# Minibinder design review: immunity MXAN-0049 protein domain-containing protein

The target is the immunity MXAN-0049 protein domain-containing protein from Pseudobacteroides cellulosolvens.

Target sequence: MNFYVIEEDTNSKNKIFLDEINIAPEERKNMILGLDSYIPEDNLLINIKHMVSEEMSDYLSLRFTFVSHKLKCIIQDNTNAKIFFRDTFFLYDGMEFNYYFCCPQKIDCISYEISDKPSNNQAEKIKPGIMKISNGFSIMEKAIENTDIFRVEGLSSRSLVISERLKGLLEENDVKGIKYTLTNQWQNM

Starting binder: SEELNEEELRIFLDEFREEIKYFNGFDDEVILEEIEFFFRRLRKYFGMSKAEAKEIIKKILKS

Predicted starting complex, target first:
């Protein structure tokens, strides 16, 4: 089965630059790492400093990953994936945009027998880090147990992976602002 | 990718300078996540080469 890393489509006209997000250092850490049991459930308020586009994309890969209400509903209605969402309001020039911080379950699912791993292959021997992927990676399908959207242990918490089934649903529903890259062709360098 | 102007780059680098003020309270894992975010935006949005993006990050981390 094919899997895709999703990223913000940089050919989109939706260019947003945020002001400083005024949250405590511990909350910031927990959101960066996606430690959802430690993330507050109250609304997140974020000021937009500069915005180029007249239209807001459904998928925003900013300081954190945010999804539109439309995208959230498609995911929730069509998958049993474990996802933490947090209501988020972007404020710009008197306008308010309701989005959702989106933190899917993290799964240890990289197949190291055929994945392009760091040259030293020593996550236990060197500092904790994000793996360098230059020639893609492979998913151990048994580990994901038919989950359609997830984060990957060893990659950035901002790197979301979706199934081919979910990709088809997103495209059928004209979800905007996503670039899809096959996991076996994806690079983080 | 669409070209961004000098002002948008300045705004983005100011965001990075503000974020590094938190690094003293973070462990290496959190710091690496933040550096990865800023690196990828320099590469993807601003069209910088790997070398250019690394050099800018290095400069800002030294300041």
């Amino acid at each position: 089965m094919n899997f895709y890393v999703i990223e913000e489509d940089t050919n989109s006209k939706n260019k947003i630059f945020l002001d400083e997000i005024n949250i405590a250092p511990e909350e910031r850490k927990n959101m960066i790492l996606g430690l959802d049991s430690y993330i507050p459930e109250d609304n997140l308020l974020i000021n937009i400093k500069h915005m180029v586009s007249e239209e807001m994309s459904d998928y925003l890969s900013l300081r954190f990953t945010f999804v539109s209400h439309k995208l959230k509903c498609i995911i929730q209605d069509n998958t049993n994936a474990k996802i933490f969402f947090r209501d988020t309001f972007f404020l710009y020039d008197g306008m308010e945009f309701n989005y959702y911080f989106c933190c899917p379950q993290k799964i240890d699912c990289i197949s190291y027998e055929i994945s392009d791993k760091p040259s030293n292959n020593q996550a236990e021997k060197i500092k904790p880090g994000i793996m360098k992927i230059s020639n893609g990676f492979s998913i151990m399908e048994k580990a994901i147990e038919n989950t359609d959207i997830f984060r990957v242990e060893g990659l950035s918490s901002r790197s979301l992976v979706i199934s081919e089934r979910l990709k088809g649903l997103l495209e059928e529903n004209d979800v905007k602002g996503i670039k899809y890259t096959l996991t076996n062709q994806w690079q983080n360098m | 990718s669409e070209e961004l102007n000098e002002e948008e780059l300045r705004i983005f680098l100011d965001e990075f300078r503000e974020e590094i003020k938190y690094f003293n309270g973070f462990d290496d894992e959190v710091i690496l996540e933040e550096i990865e975010f800023f690196f990828r935006r320099l590469r993807k949005y601003f069209g910088m080469s790997k070398a250019e993006a690394k050099e800018i990050i290095k400069k800002i981390l030294k300041s």

Every structure and binding outcome described here is computed rather than measured.

## Around target Phe17 and Arg28

The first design combines F12L and K44L. Binder Phe12, in helix 1, rests on target Phe17, while Lys44, in helix 2, sits near the like charge of target Lys179. Incorporating the pair is predicted to boost affinity, and this becomes the current lead. Leu12 keeps the Phe17 contact, and Leu44 meets target Thr10. Relief of charge repulsion may contribute, though neither mutation is tested alone.

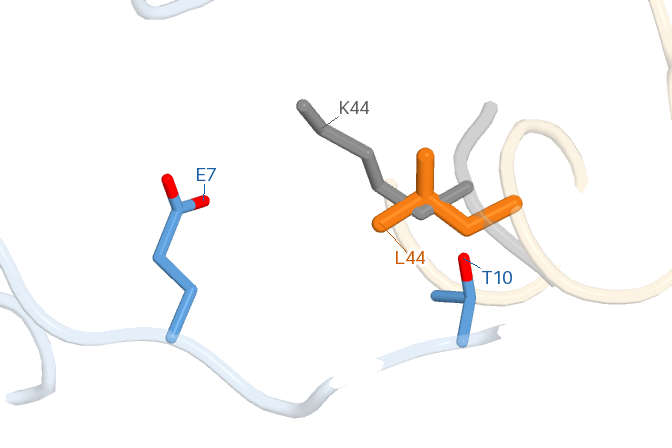
K44L near target Glu7 and Thr10, with the old side chain gray, the new one orange and target residues blue. These views use one predicted model apiece and draw its polar contacts as dashes; the text counts only contacts that most of the models share.

Next come F23Y in helix 1 and K58E in helix 3, at positions with no consistent target contact. Predicted binding under these mutations is severely impaired. Tyr23 reaches target Arg28 and Ile32, but binder Tyr22 and Phe26 lose their hold on Arg28, perhaps through crowding. Glu58 stays off the target.

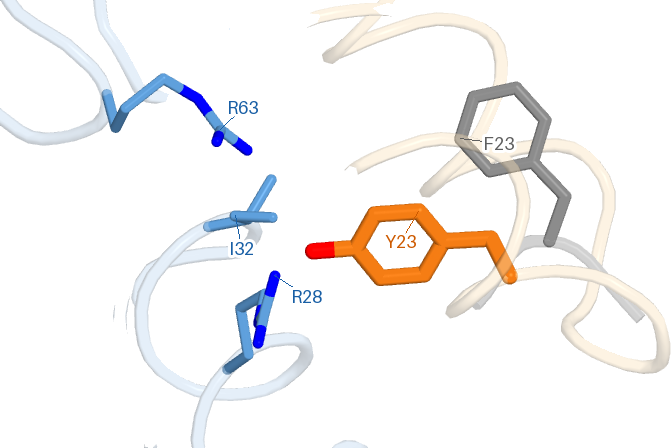
F23Y with target Arg28, Ile32 and Arg63.

L4E and Y45E introduce acids. Binder Leu4, in the opening loop, touches target Lys15 and Val52. Tyr45, in helix 2, lies against target Glu8, Lys15 and Phe17 and hydrogen-bonds to Glu8. With these mutations, the modelled binder grips the target worse. Glu4 disengages, and Glu45 touches only target Thr10. Lost nonpolar packing is a plausible cause.

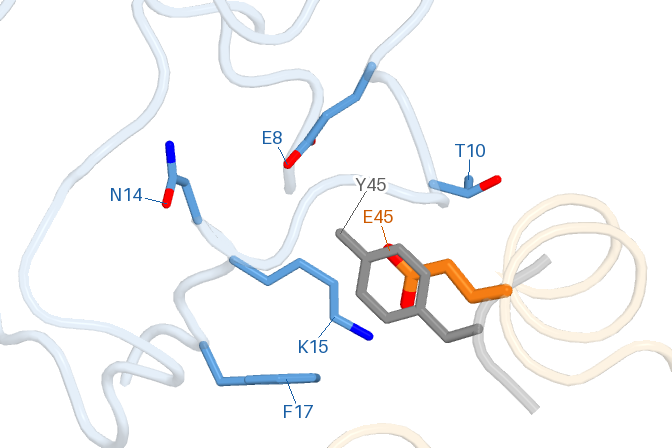
Y45E with target Glu8, Thr10, Asn14, Lys15 and Phe17.

## Around target Ile32 and Arg63

The next design carries F26K and E34L. Binder loop residue Phe26 leans on target Arg28 and Lys29, and Glu34, in helix 2, touches target Ile32 and forms salt bridges with Arg63 and Arg158. Incorporating both is expected to leave affinity about the same, so the current lead stays. Lys26 makes no lasting contact, and Leu34 keeps only Ile32. New packing by binder Phe23 on target Pro25 and Lys29 may offset the losses.

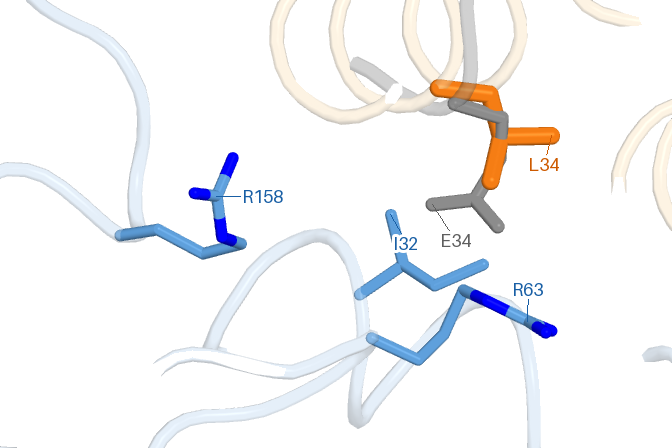
E34L with target Ile32, Arg63 and Arg158.

L12Y and L32Y swap leucines for aromatics. Binder Leu12 contacts target Phe17, while Leu32, in helix 2, grazes target Lys127 and Pro128. Computed binding is impaired. The tyrosines find no new partners, and binder Glu8 loses target His50. The added bulk may shift helix 1, although the contacts do not settle the cause.

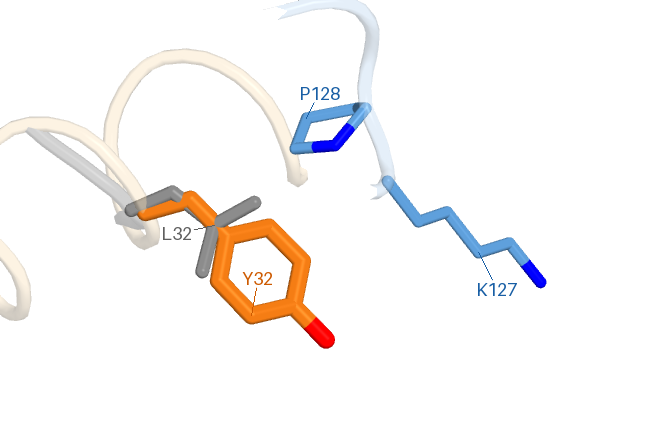
L32Y with target Lys127 and Pro128.

E19D and Y22M both fall in helix 1. Binder Glu19 bridges target Arg28 and Arg63, and Tyr22 lies against target Pro25 and Arg28, hydrogen-bonding to Glu20 and Arg28. With this pair, the predicted grip is about the same, and the current lead is unchanged. The shorter Asp19 reaches only Arg63, while Met22 keeps the packing without the hydrogen bonds. Binder Phe23 again gains contacts, possibly compensating.

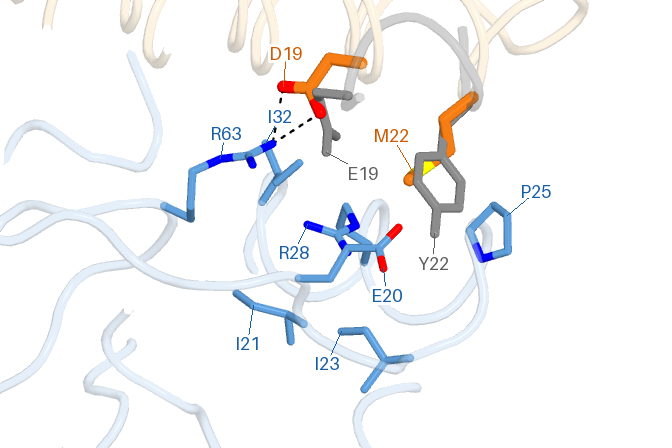
Y22M and E19D with target Glu20, Pro25, Arg28 and Arg63.

E15W and V30Q follow. Binder Glu15, in helix 1, pairs with target Arg63, and Val30, in helix 2, nestles against target Lys29, Ile32 and Leu33. Incorporating them is predicted to reduce affinity sharply. No reliable bound arrangement emerges, so new contacts cannot be assigned. Removing a charge partner or putting an amide on a nonpolar patch could each be costly.

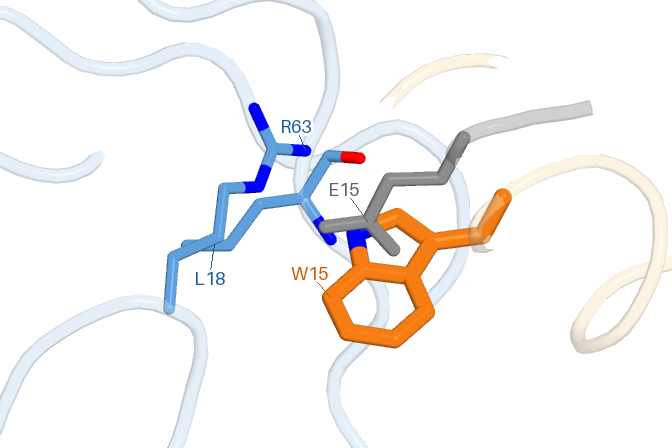
E15W with target Leu18 and Arg63.

## Helices 2 and 3, toward the target's C-terminus

E36D and R40F sit a turn apart in helix 2. Binder Glu36 only brushes target Ser156, and Arg40 forms a salt bridge with target Glu7. Predicted binding under these mutations is improved, making this the current lead, with F12L and K44L retained.

Asp36 hydrogen-bonds to Ser156 and pairs with target Arg158, which gives up its salt bridges to binder Glu33 and Glu34. Phe40 spreads across target Glu7, Glu8, Ser61 and Arg158. Binder Glu15 also gains packing and a backbone hydrogen bond at target Leu18. The short acid appears well placed, and the ring probably exploits the nonpolar stems of charged side chains, but their shares cannot be separated.

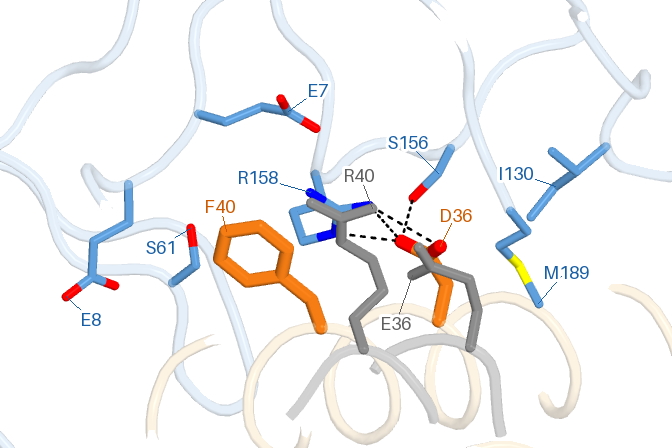
R40F and E36D with target Glu7, Glu8, Ser61, Ser156 and Arg158.

F40Y and K50R are conservative changes. Binder Phe40 has the broad contact just described, while Lys50, in helix 3, touches target Met189 and hydrogen-bonds to the Asn188 backbone. With these, the modelled binder grips worse. Tyr40 hydrogen-bonds to the target Glu8 backbone but leaves Ser61 and Arg158, and Arg50 bonds to target Gln187 and the Met189 backbone. Binder Asp36 loses its bond to target Ser156. The new hydrogen bonds apparently do not repay the disturbance.

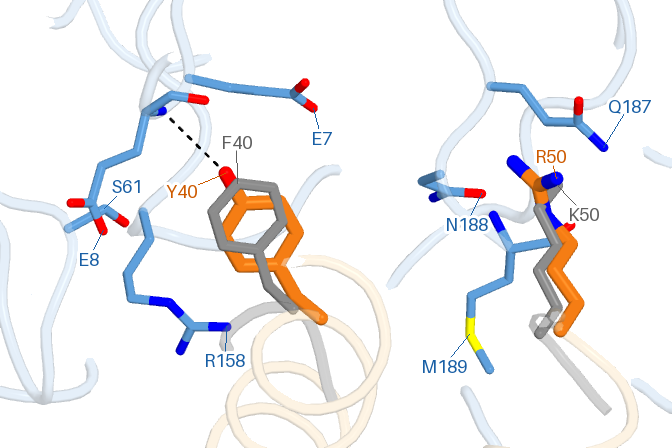
F40Y and K50R with target Glu7, Glu8, Ser61, Arg158, Gln187 and Met189.

The next design pairs I35A with K54E. Binder Ile35, in helix 2, has no regular target partner, and Lys54, in helix 3, just skims target Met189. Incorporating the pair is expected to reduce affinity greatly. Neither replacement engages the target, yet contacts weaken at target Arg28 and Ser156. Direct contacts explain little here, and Ile35 may support the binder's own fold.

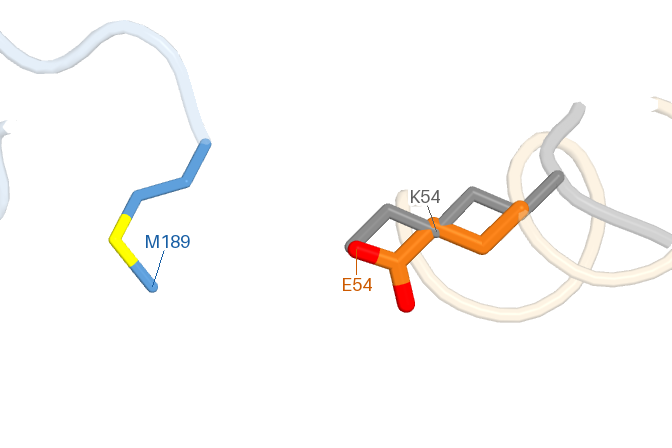
K54E with target Met189.

Y45W and K50Y add bulk. Binder Tyr45 now covers target Lys15 and Phe17 and hydrogen-bonds to the Ile16 backbone, while Lys50 holds target Asn188 and Met189. Computed binding is impaired. Trp45 packs in the same area without that hydrogen bond, and Tyr50 turns to target Lys132. Binder Glu15 and Asp36 lose their bonds to target Leu18 and Ser156, suggesting a wider shift in fit.

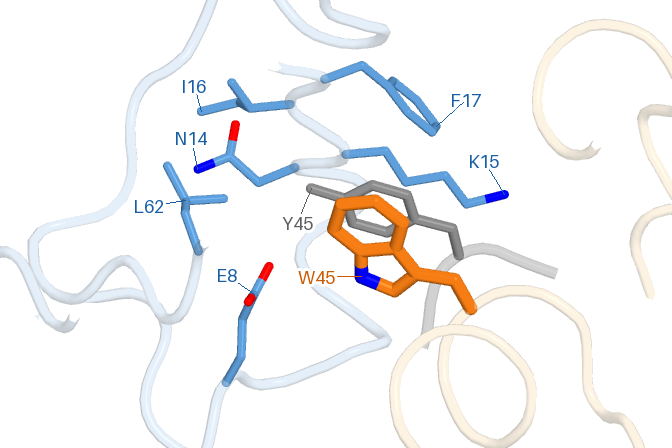
Y45W with target Lys15, Ile16 and Phe17.

## Helix 1 and the middle of helix 2

E19Y and E34P each remove an acid. Binder Glu19 pairs with target Arg28 and Arg63, whereas Glu34 now touches only target Ile32. With these mutations, the predicted grip is worse. Tyr19 lies against both arginines without salt bridges, and binder Tyr22 loses its hydrogen bonds. Pro34 keeps Ile32 but may strain helix 2, since proline lacks a backbone amide hydrogen.

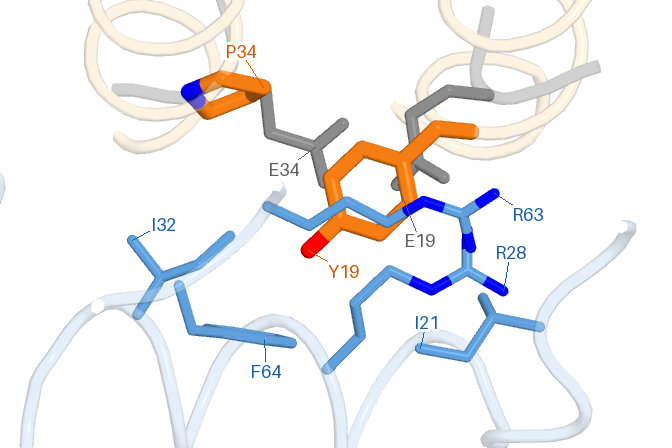
E19Y and E34P with target Arg28, Ile32 and Arg63.

I11L accompanies Y22M in the next design. Binder Ile11 contacts target Phe17 and His50, and Tyr22 engages target Glu20, Pro25 and Arg28. Incorporating them is not expected to alter affinity appreciably, and neither is carried forward. Leu11 keeps both partners and adds target Lys49, while Met22 again retains the packing. This suggests that the Tyr22 hydrogen bonds are dispensable.

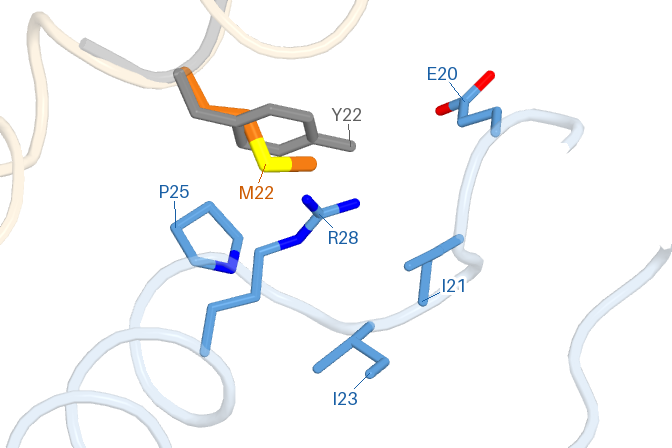
Y22M with target Glu20, Pro25 and Arg28.

Y22M is then paired with K50P, replacing the same binder tyrosine and the lysine that holds target Asn188 and Met189. Predicted binding is preserved, and the current lead stays. Met22 packs as before, and Pro50 keeps Met189 without the Asn188 hydrogen bond. That bond seems optional, and proline may be tolerated because it sits near the start of helix 3.

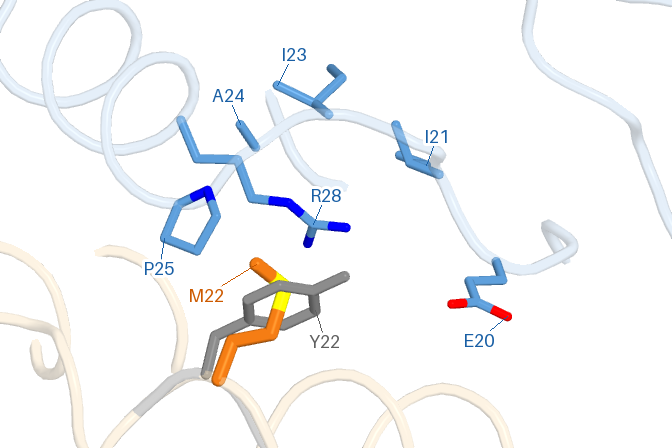
Y22M with target Glu20, Ala24, Pro25 and Arg28.

D36F and R41K alter helix 2. Binder Asp36 bonds to target Ser156 and Arg158, while Arg41 touches target Leu62 and hydrogen-bonds to the Ile16 backbone. With this pair, the modelled binder grips worse. Phe36 packs against target Ile130, Ser156 and Asn188, and Lys41 switches to target Glu8 and the Ser61 backbone. Binder Glu15 loses target Leu18. The original polar contacts probably suit these sites better, though either mutation could be responsible.

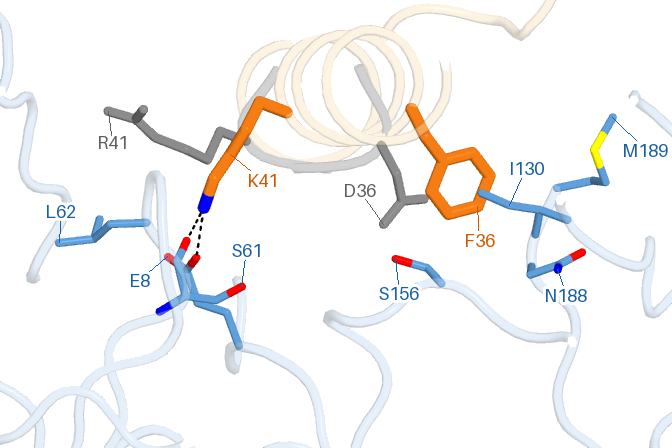
D36F and R41K with target Glu8, Ser61, Leu62, Ile130, Ser156 and Asn188.

Another design joins Y22M to F37D. Binder Tyr22 engages target Glu20, Pro25 and Arg28, and Phe37, in helix 2, lies among target Ser61, Arg63, Phe64 and Arg158. Incorporating both is predicted to reduce affinity. Met22 keeps only Arg28, and Asp37 only Arg63, with a hydrogen bond to its backbone. Because Y22M is tolerated in other pairings, the lost ring is the likelier cause, although F37D is not tested alone.

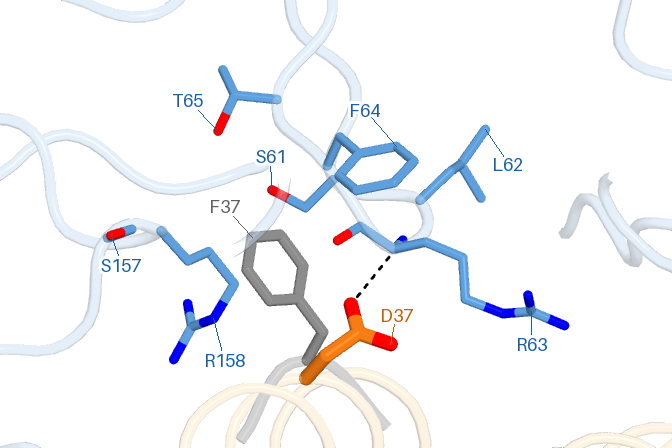
F37D with target Ser61, Arg63, Phe64 and Arg158.

## The resulting complex

The best design overall carries F12L, E36D, R40F and K44L. It is predicted to bind better than the starting binder, and its interface is modelled with confidence.

Final binder: SEELNEEELRILLDEFREEIKYFNGFDDEVILEEIDFFFFRLRLYFGMSKAEAKEIIKKILKS

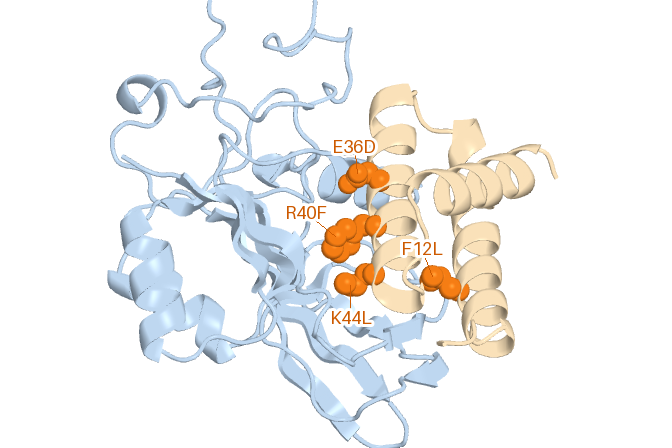
The whole final complex, with the target pale blue, the binder pale orange and side chains that differ from the start as orange spheres.

## What this target wants

The predictions favor nonpolar packing along helix 2, even against charged target residues. Binder Phe37 and Phe40 cover the surface around target Ser61 and Arg158, Leu44 meets target Glu8 and Thr10, and Val30 sits against target Ile32 and Leu33. Target Phe17 gathers binder Ile11, Leu12, Tyr45 and Phe46.

They also favor acids facing the target's arginines: binder Glu15 at Arg63, Glu19 at Arg28 and Arg63, and Asp36 at Arg158 and Ser156. Binder Arg41 and Tyr45 supply hydrogen bonds to the target Ile16 backbone. Tolerated substitutions on the binder include Leu11, Asp19, Met22, Lys26, Leu34 and Pro50.

The models disfavor designs with acids in place of binder Leu4, Phe37 or Tyr45, aromatics in place of those key acids, or larger rings at positions 40 and 45. The steepest predicted losses come with E15W plus V30Q, F23Y plus K58E, and I35A plus K54E. Since all mutations come in pairs, these warnings apply most firmly to the combinations tried. The predictions favor keeping binder Phe23, Ile35, Lys54 and Lys58, however little they touch the target.